The target is 3-dehydroquinate dehydratase from Gammaproteobacteria.

Target sequence: MSLLILQGPGIPPEGLPPVLPSRCAGHGIGRVSCGDVEAMAAALRAVPASDAALVLIEPGELQVPRSAIPSLRRTFDALPVPYIELHADGGAELEAWLHPQHGPMAVVVTPHDRARGYAMSLGIAARRLASIEDAEGADRSCPS

Starting minibinder sequence: RYITLKLPKDEENGDPLRAILKDRGDRLELVALLDSDGNVIPDNPDAFSPEQREILEAALEVFR

Backbone model:
């Protein structure tokens, strides 16, 4: 299983990414840049066919046209794993616009401190992934 | 620096809580709890759901 990070637009091309570990709770980290709502929705729709067990979303300056709201809400409602929203620049929370039935497990807002935002989000994700791994271990490999 | 953590809805409150945390460099410290209207909520351990508490504790354990 893995953690999938989706990053929206608005990061300057010269901006340095935060220092991310190569793993989260011993699991791989995937990273996808999404230039618009359609790219983000496509990445979310690909999650069920992947090994991602948790998604971390940093929308950045993502613009959500009014016409895309119903489709994006359906995409979030179909997501079979929990997700975390991260906002480093005080943008509007997606949950407040979409009101999805499958809401985020946490929304982390760290104005002007993306590195701290990622550290917090990864800490939350690591504990959730460890909890999922324990449940799978009890199911699959541990005779008791 | 101040950080906001929005916790998931709890079945009794119906609204998500917001935790205001202060970054002290080597730890995060809980400074206040807010309801959806921005009102300060008393720090009452019985008011948290187990899921809300788990997420808050995970965030507070983060260092650097």
């Amino acid at each position: 299983m893995s953690l999938l990070i989706l990053q929206g637009p608005g990061i300057p091309p010269e901006g340095l990414p935060p220092v991310l570990p190569s793993r989260c709770a011993g699991h791989g980290i995937g990273r996808v840049s999404c230039g618009d709502v359609e790219a983000m929705a496509a990445a979310l729709r690909a999650v069920p066919a992947s090994d991602a067990a948790l998604v971390l979303i940093e929308p950045g300056e993502l613009q959500v046209p009014r016409s895309a709201i119903p489709s994006l809400r359906r995409t979030f409602d179909a997501l079979p794993v929990p997700y975390i929203e991260l906002h480093a620049d005080g943008g509007a929370e997606l949950e407040a616009w979409l009101h999805p039935q499958h809401g985020p497990m946490a929304v982390v807002v760290t104005p002007h401190d993306r590195a701290r935002g990622y550290a917090m989000s990864l800490g939350i994700a690591a504990r959730r992934l460890a909890s999922i791994e324990d449940a799978e271990g009890a199911d699959r490999s541990c005779p008791s | 620096r101040y950080i906001t953590l929005k916790l998931p809805k709890d079945e009794e409150n119906g609204d998500p809580l917001r935790a205001i945390l202060k970054d002290r460099g080597d730890r995060l410290e809980l400074v206040a709890l807010l309801d959806s209207d921005g009102n300060v909520i008393p720090d009452n351990p019985d008011a948290f759901s187990p899921e809300q508490r788990e997420i808050l504790e995970a965030a507070l354990e983060v260092f650097r």

All structures and outcomes described here are computed predictions, and none has been confirmed by experiment.

The first mutant carries T4V and A58Q. T4, in the binder's first strand, lies against target V109 and shares a backbone hydrogen bond with it, while A58, in the helix, touches target I124 and R127. Predicted binding is reduced, so the starting design remains the baseline. The mutant cannot be placed reliably on the target, leaving the responsible substitution unknown.

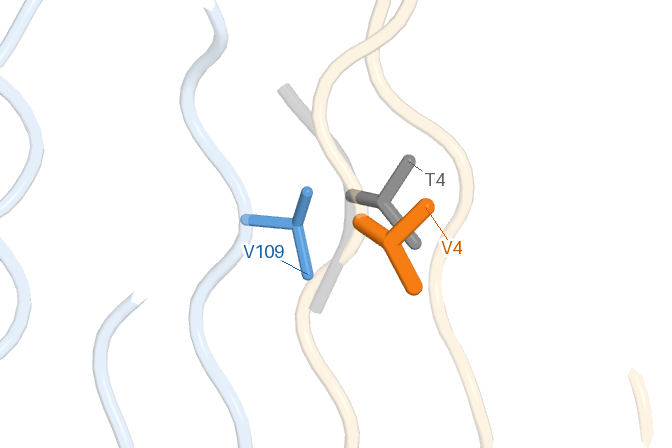
T4V beside target V109, with the old side chain gray, the new one orange and the target blue. Only one of the repeated predictions is pictured each time, with dashes for its possible hydrogen bonds; the description keeps to bonds found in a majority of the models.

L30M, in the third strand, and N44S, in a loop, replace residues that make no consistent contact with the target. Predicted affinity rises, and both enter the baseline. Neither new residue engages the target steadily, so the contacts do not explain the gain.

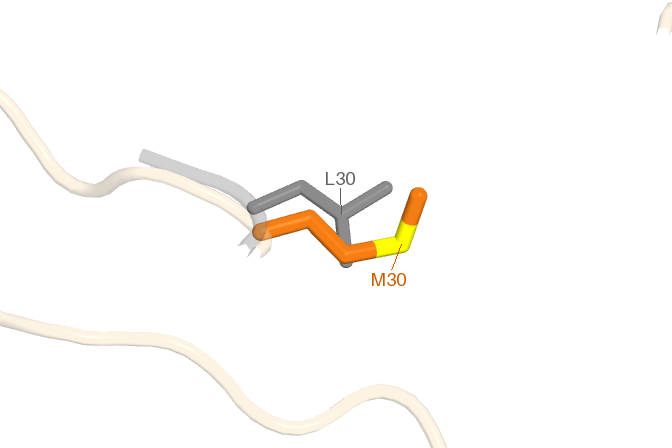
L30M, with no target residue near enough to show.

The next mutant combines I3V, N13G and V62A. I3 rests against target T110, R116 and M120, V62 meets target A119 and M120, and loop residue N13 has no regular partner. The modelled interface deteriorates sharply, and the baseline stands. No dependable binding mode emerges, perhaps because two nonpolar side chains around target M120 are shortened together.

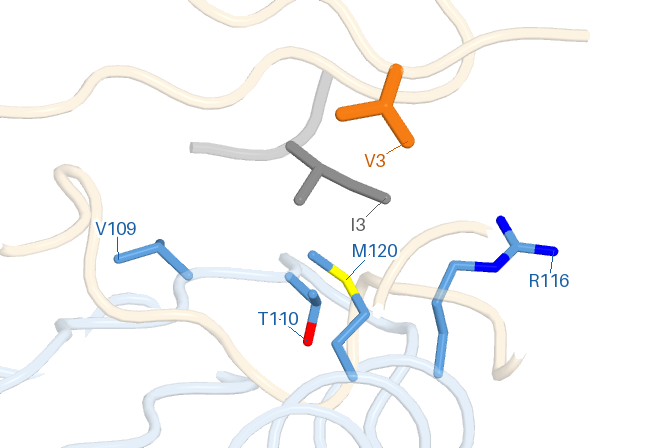
I3V, overlaid on the earlier pose, with target V109, T110, R116 and M120.

L34F alters a third-strand residue without lasting target contact, and A59M lengthens a helix residue facing target M120 and I124. The pair is predicted to be highly damaging and is dropped. The binder's position becomes uncertain. Methionine may be too long for the space under the helix, although L34F could also contribute.

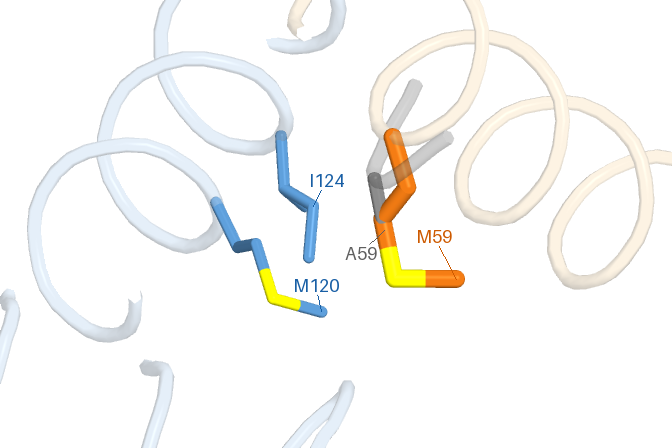
A59M with target M120 and I124.

V62G and F63Y change the binder's C-terminal loop, where V62 touches target A119 and M120 and F63 leans on target R116. Predicted binding is stronger, and this mutant becomes the baseline. G62 only grazes target A119, M120 and G123, but Y63 settles among target P21, C24, A119, L122 and A126. The tyrosine hydrogen-bonds to the backbone of target R23, and its own backbone bonds to that of A119. Glycine's flexibility may let the ring reach this site, though the two substitutions are not separated. The gain comes despite a lost salt bridge between binder K6 and target E95.

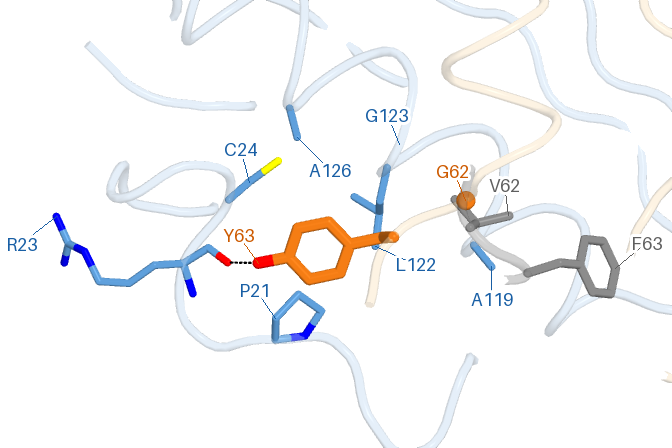
V62G and F63Y, with the old binder overlaid on the new pose, among target P21, R23, C24, A119, L122, G123 and A126.

L5Y is next paired with D23Y. In the first strand, L5 lightly contacts target A106, V107, V108 and I124. In the second, D23 forms a salt bridge with target R116 while lying near the like-charged D113. Predicted affinity falls steeply, and neither substitution is kept. With no trustworthy model of the complex, crowding at position 5 and loss of the salt bridge are both possible causes.

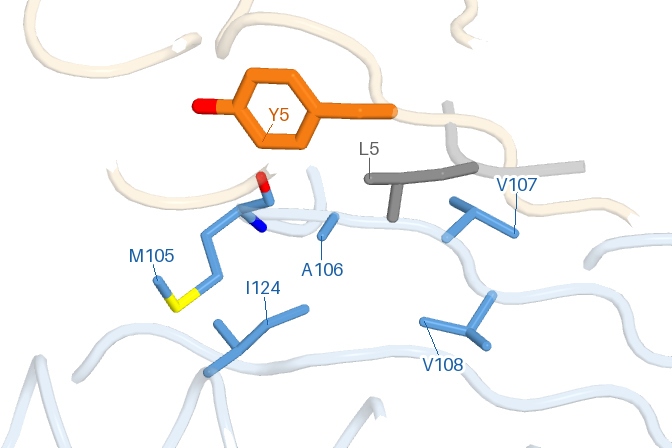
L5Y, overlaid on the earlier pose, with target M105, A106, V107, V108 and I124.

K6E reverses the charge of a lysine that pairs with target E93 and lies along V107, while L28M replaces a third-strand contact with target M120. Predicted binding is weaker, leaving the baseline in place. E6 keeps the backbone hydrogen bond to V107 but brings a negative charge near E93, and M28 touches target R116 instead of M120. Losing the salt bridge is a likely cost.

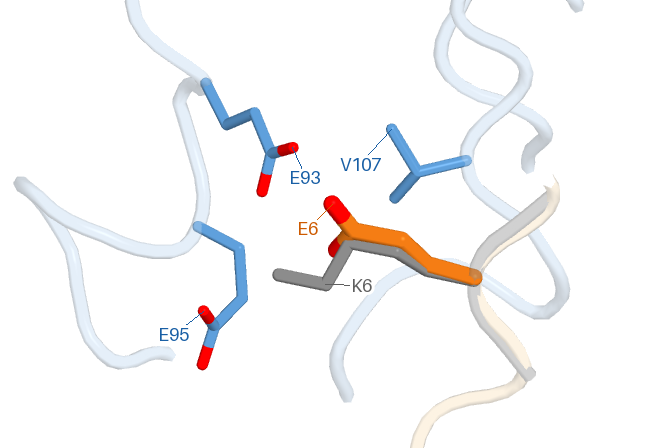
K6E with target E93, E95 and V107.

Y2H and G62L affect two lightly engaged residues: Y2 brushes target P111, and G62 skims target A119, M120 and G123. Predicted binding is greatly reduced, and the mutant is set aside. H2 retains its faint contact and L62 rests on M120, but binder Y63 loses its backbone hydrogen bond to A119. This suggests that the tyrosine's placement depends on a loop shape that glycine adopts more easily.

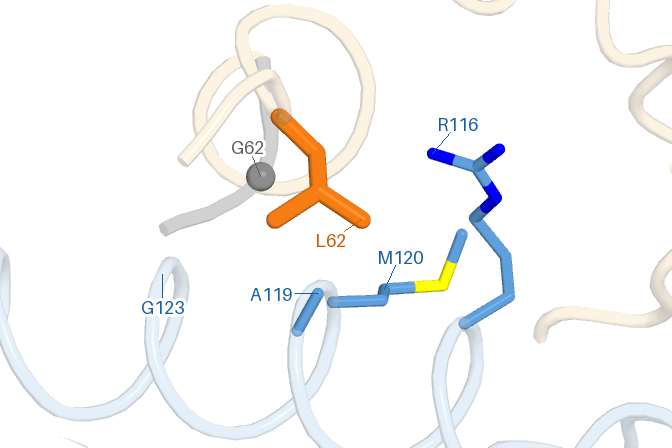
G62L with target R116, A119, M120 and G123.

L5Y returns, now with A59V. L5 sits loosely against target A106 to V108 and I124, and A59 contacts target M120 and I124. The modelled interface deteriorates severely, so both are discarded. No bound arrangement is well defined. Each substitution adds bulk near I124, which may hold the binder away from the target.

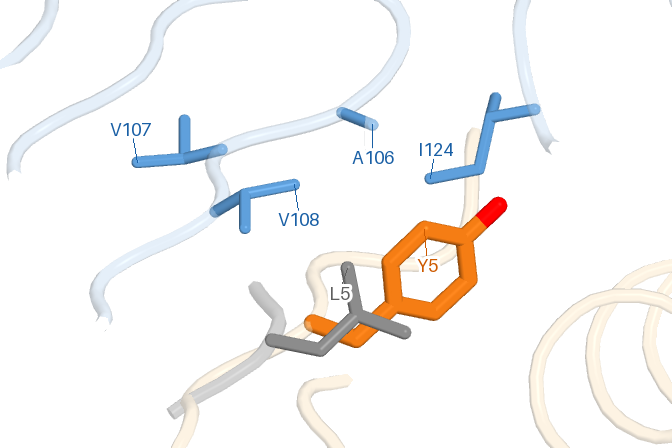
L5Y with target A106, V107, V108 and I124.

Another mutant joins L5W, K6L and G62F. L5 borders the target strand around V108, K6 engages target E93 and V107, and G62 lies just against the target helix around M120. Predicted binding is far weaker, and the baseline holds. The complex is too uncertain to interpret, and crowding, a lost charge pair and a less flexible loop could all contribute.

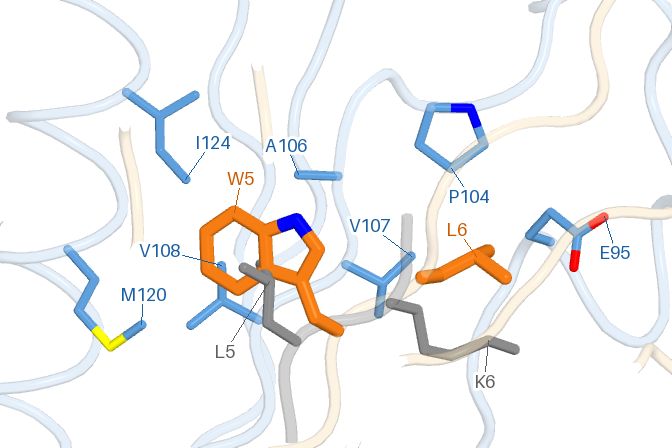
K6L and L5W with target E95, P104, A106, V107, V108, M120 and I124.

L5W is then combined with D23W, replacing the leucine beside the target strand and the aspartate paired with target R116. Predicted affinity drops heavily, and neither is retained. Again the binder finds no reliable placement. Every mutant with a large ring at position 5 has behaved this way, suggesting that leucine's light contacts do not imply spare room.

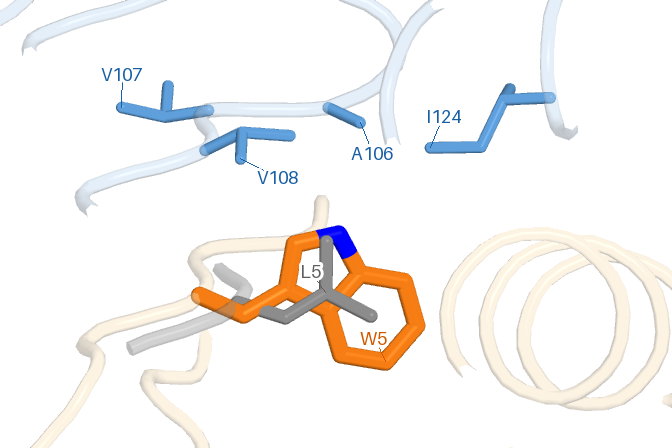
L5W with target A106, V107, V108 and I124.

R1G, P8F and R18T come next. P8, in the loop after the first strand, touches target M105, whereas neither arginine has a steady target partner. The combination is predicted to be advantageous, and all three join the baseline. F8 spreads across target E95, P104, M105 and V107 and forms a backbone hydrogen bond with M105, while G1 and T18 remain unengaged. Phenylalanine offers a broad nonpolar face and the backbone NH that proline lacks, making it the likeliest contributor, though it is not tested alone.

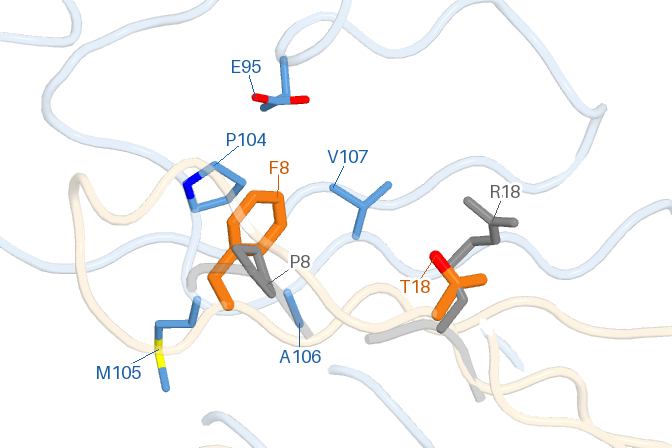
P8F and R18T, shown with target E95, P104, M105, A106 and V107.

E51R, I55T and L60V all lie in the helix. E51 forms a salt bridge with target R128, I55 contacts target M105 and I124, and L60 has no persistent contact. Predicted binding is essentially unchanged, and the baseline is kept. R51 lies against R128 despite their like charges, and T55 retains only I124. Binder I3 and L28 leave target R116, and binder E54 loses its salt bridge to target R127. In possible compensation, binder L5 closes on target V108 and M120, and K6 regains target E95.

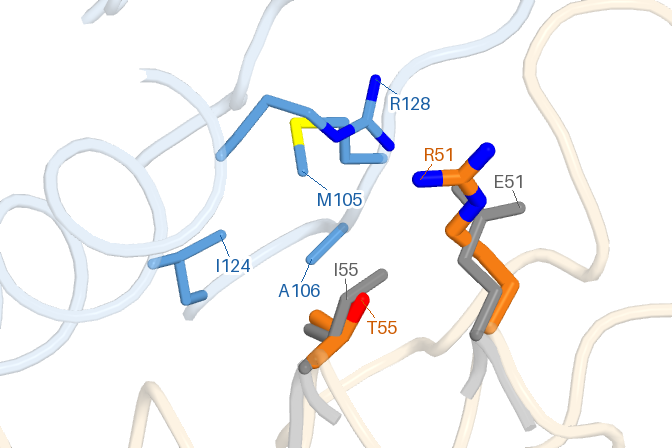
I55T and E51R with target M105, A106, I124 and R128.

A47Y and A59F enlarge two alanines, the first in a loop without steady target contact and the second against target M120 and I124. Predicted affinity falls sharply, and both alanines stay. Y47 gains no partner, while F59 adds target V108. Contacts shift elsewhere: binder I3 and L28 lose target R116, Y63 trades target P21 for R116 and M120, and K6 picks up target E95. The ring at position 59 probably acts as a wedge, disturbing the surrounding fit.

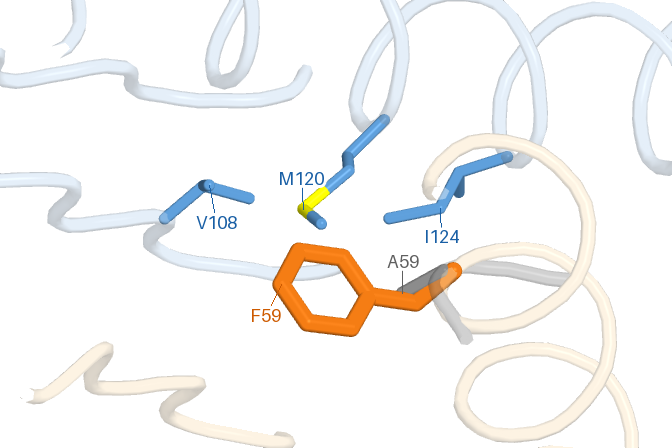
A59F with target V108, M120 and I124.

T4F, E12S and D23Y replace the threonine alongside target V109, a loop glutamate grazing target Q101, and the aspartate paired with target R116. The set is predicted to be tolerated, with no clear gain, and is not adopted. F4 preserves the contact and backbone bond with V109, and S12 brushes target Q101 and G103. Y23 lies against R116 and hydrogen-bonds to it, while binder I3 and L28 lose that arginine. The salt bridge thus appears replaceable, which points to L5Y as the main liability in its earlier pairing with D23Y.

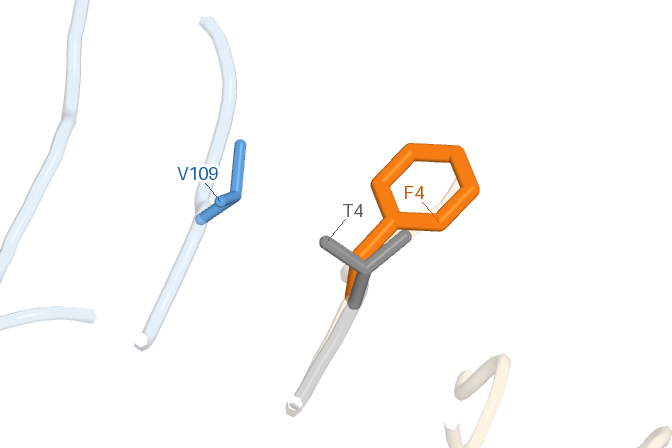
T4F with target V109.

K6I, L28Y and Y63M are introduced together. K6 engages target E93 and V107, L28 touches target R116 and M120, and Y63 occupies the target site around P21, L122 and A126. Predicted binding is reduced, and the baseline persists. I6 holds V107 but loses E93, Y28 hydrogen-bonds to R116, and binder L5 gains firmer contact with target V108. M63 moves to R116 and M120, without either of the tyrosine's hydrogen bonds. The vacated site and missing salt bridge plausibly outweigh the new contacts.

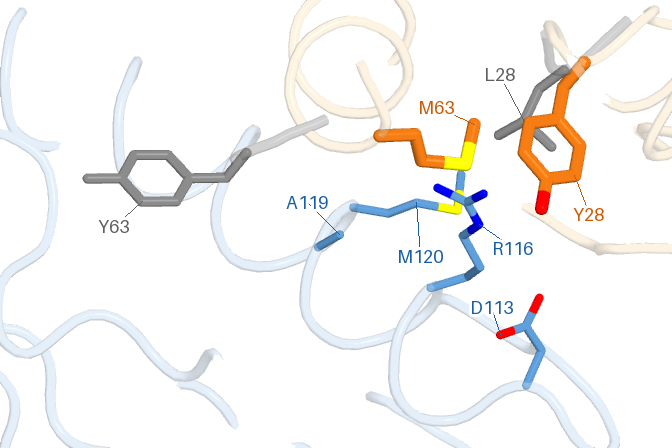
Y63M and L28Y, with the old binder overlaid on the new pose, beside target D113, R116, A119 and M120.

D23G and E54R replace acids paired with target R116 and R127 respectively, and A59V adds branching against target M120 and I124. Predicted binding is much weaker, and none is carried forward. G23 scarcely reaches R116, R54 lies near the like-charged target R128, and V59 keeps alanine's partners. Binder K6 recovers target E95, but E57 loses target R127, A58 loses target I124, and Y63 loses its bond to target R23. Poorer charge matching and a displaced helix may both be involved.

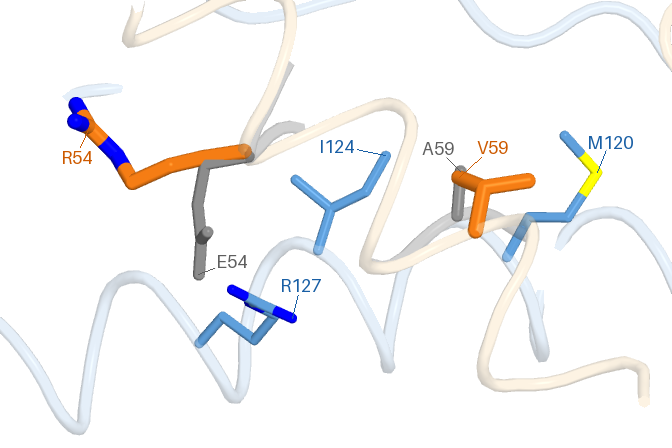
A59V and E54R with target M120, I124 and R127.

The best design carries R1G, P8F, R18T, L30M, N44S, V62G and F63Y. Its interface is confidently modelled, and its predicted binding is greatly improved over the start.

Final sequence: GYITLKLFKDEENGDPLTAILKDRGDRLEMVALLDSDGNVIPDSPDAFSPEQREILEAALEGYR

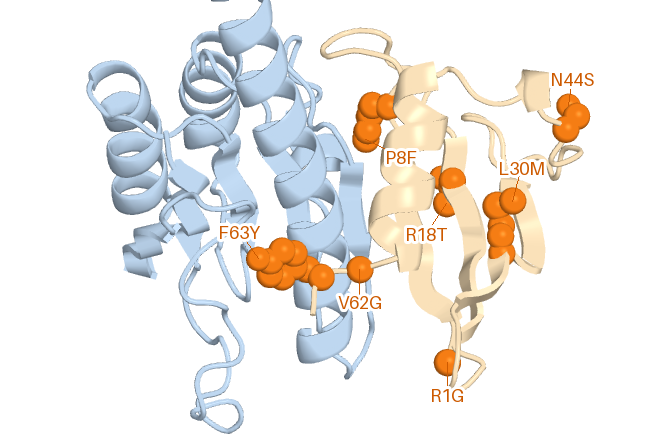
The final complex, with the target pale blue, the binder pale orange and the side chains that differ from the start as orange spheres.

The predictions favor a binder that pairs its backbone with target V109, V107, M105 and G103, here through positions 4, 6, 8 and 11. Along that stretch they favor lysine at 6 opposite target E93 and phenylalanine at 8, while position 4 can hold threonine or phenylalanine. Nonpolar I3, L28, I55, A58 and A59 cover target M120 and I124. The helix glutamates at 51, 54, 57 and 61 complement target R127 and R128, although the pair made by E51 appears dispensable, and either aspartate or tyrosine at 23 can engage target R116. At the C terminus, glycine at 62 with tyrosine at 63 reaches the site by target P21, L122 and A126.

The changes to avoid, all inferred from mutants with several substitutions, are large rings at 5, anything bigger than alanine at 59, bulky residues at 62, and loss of the lysine at 6 or the tyrosine at 63.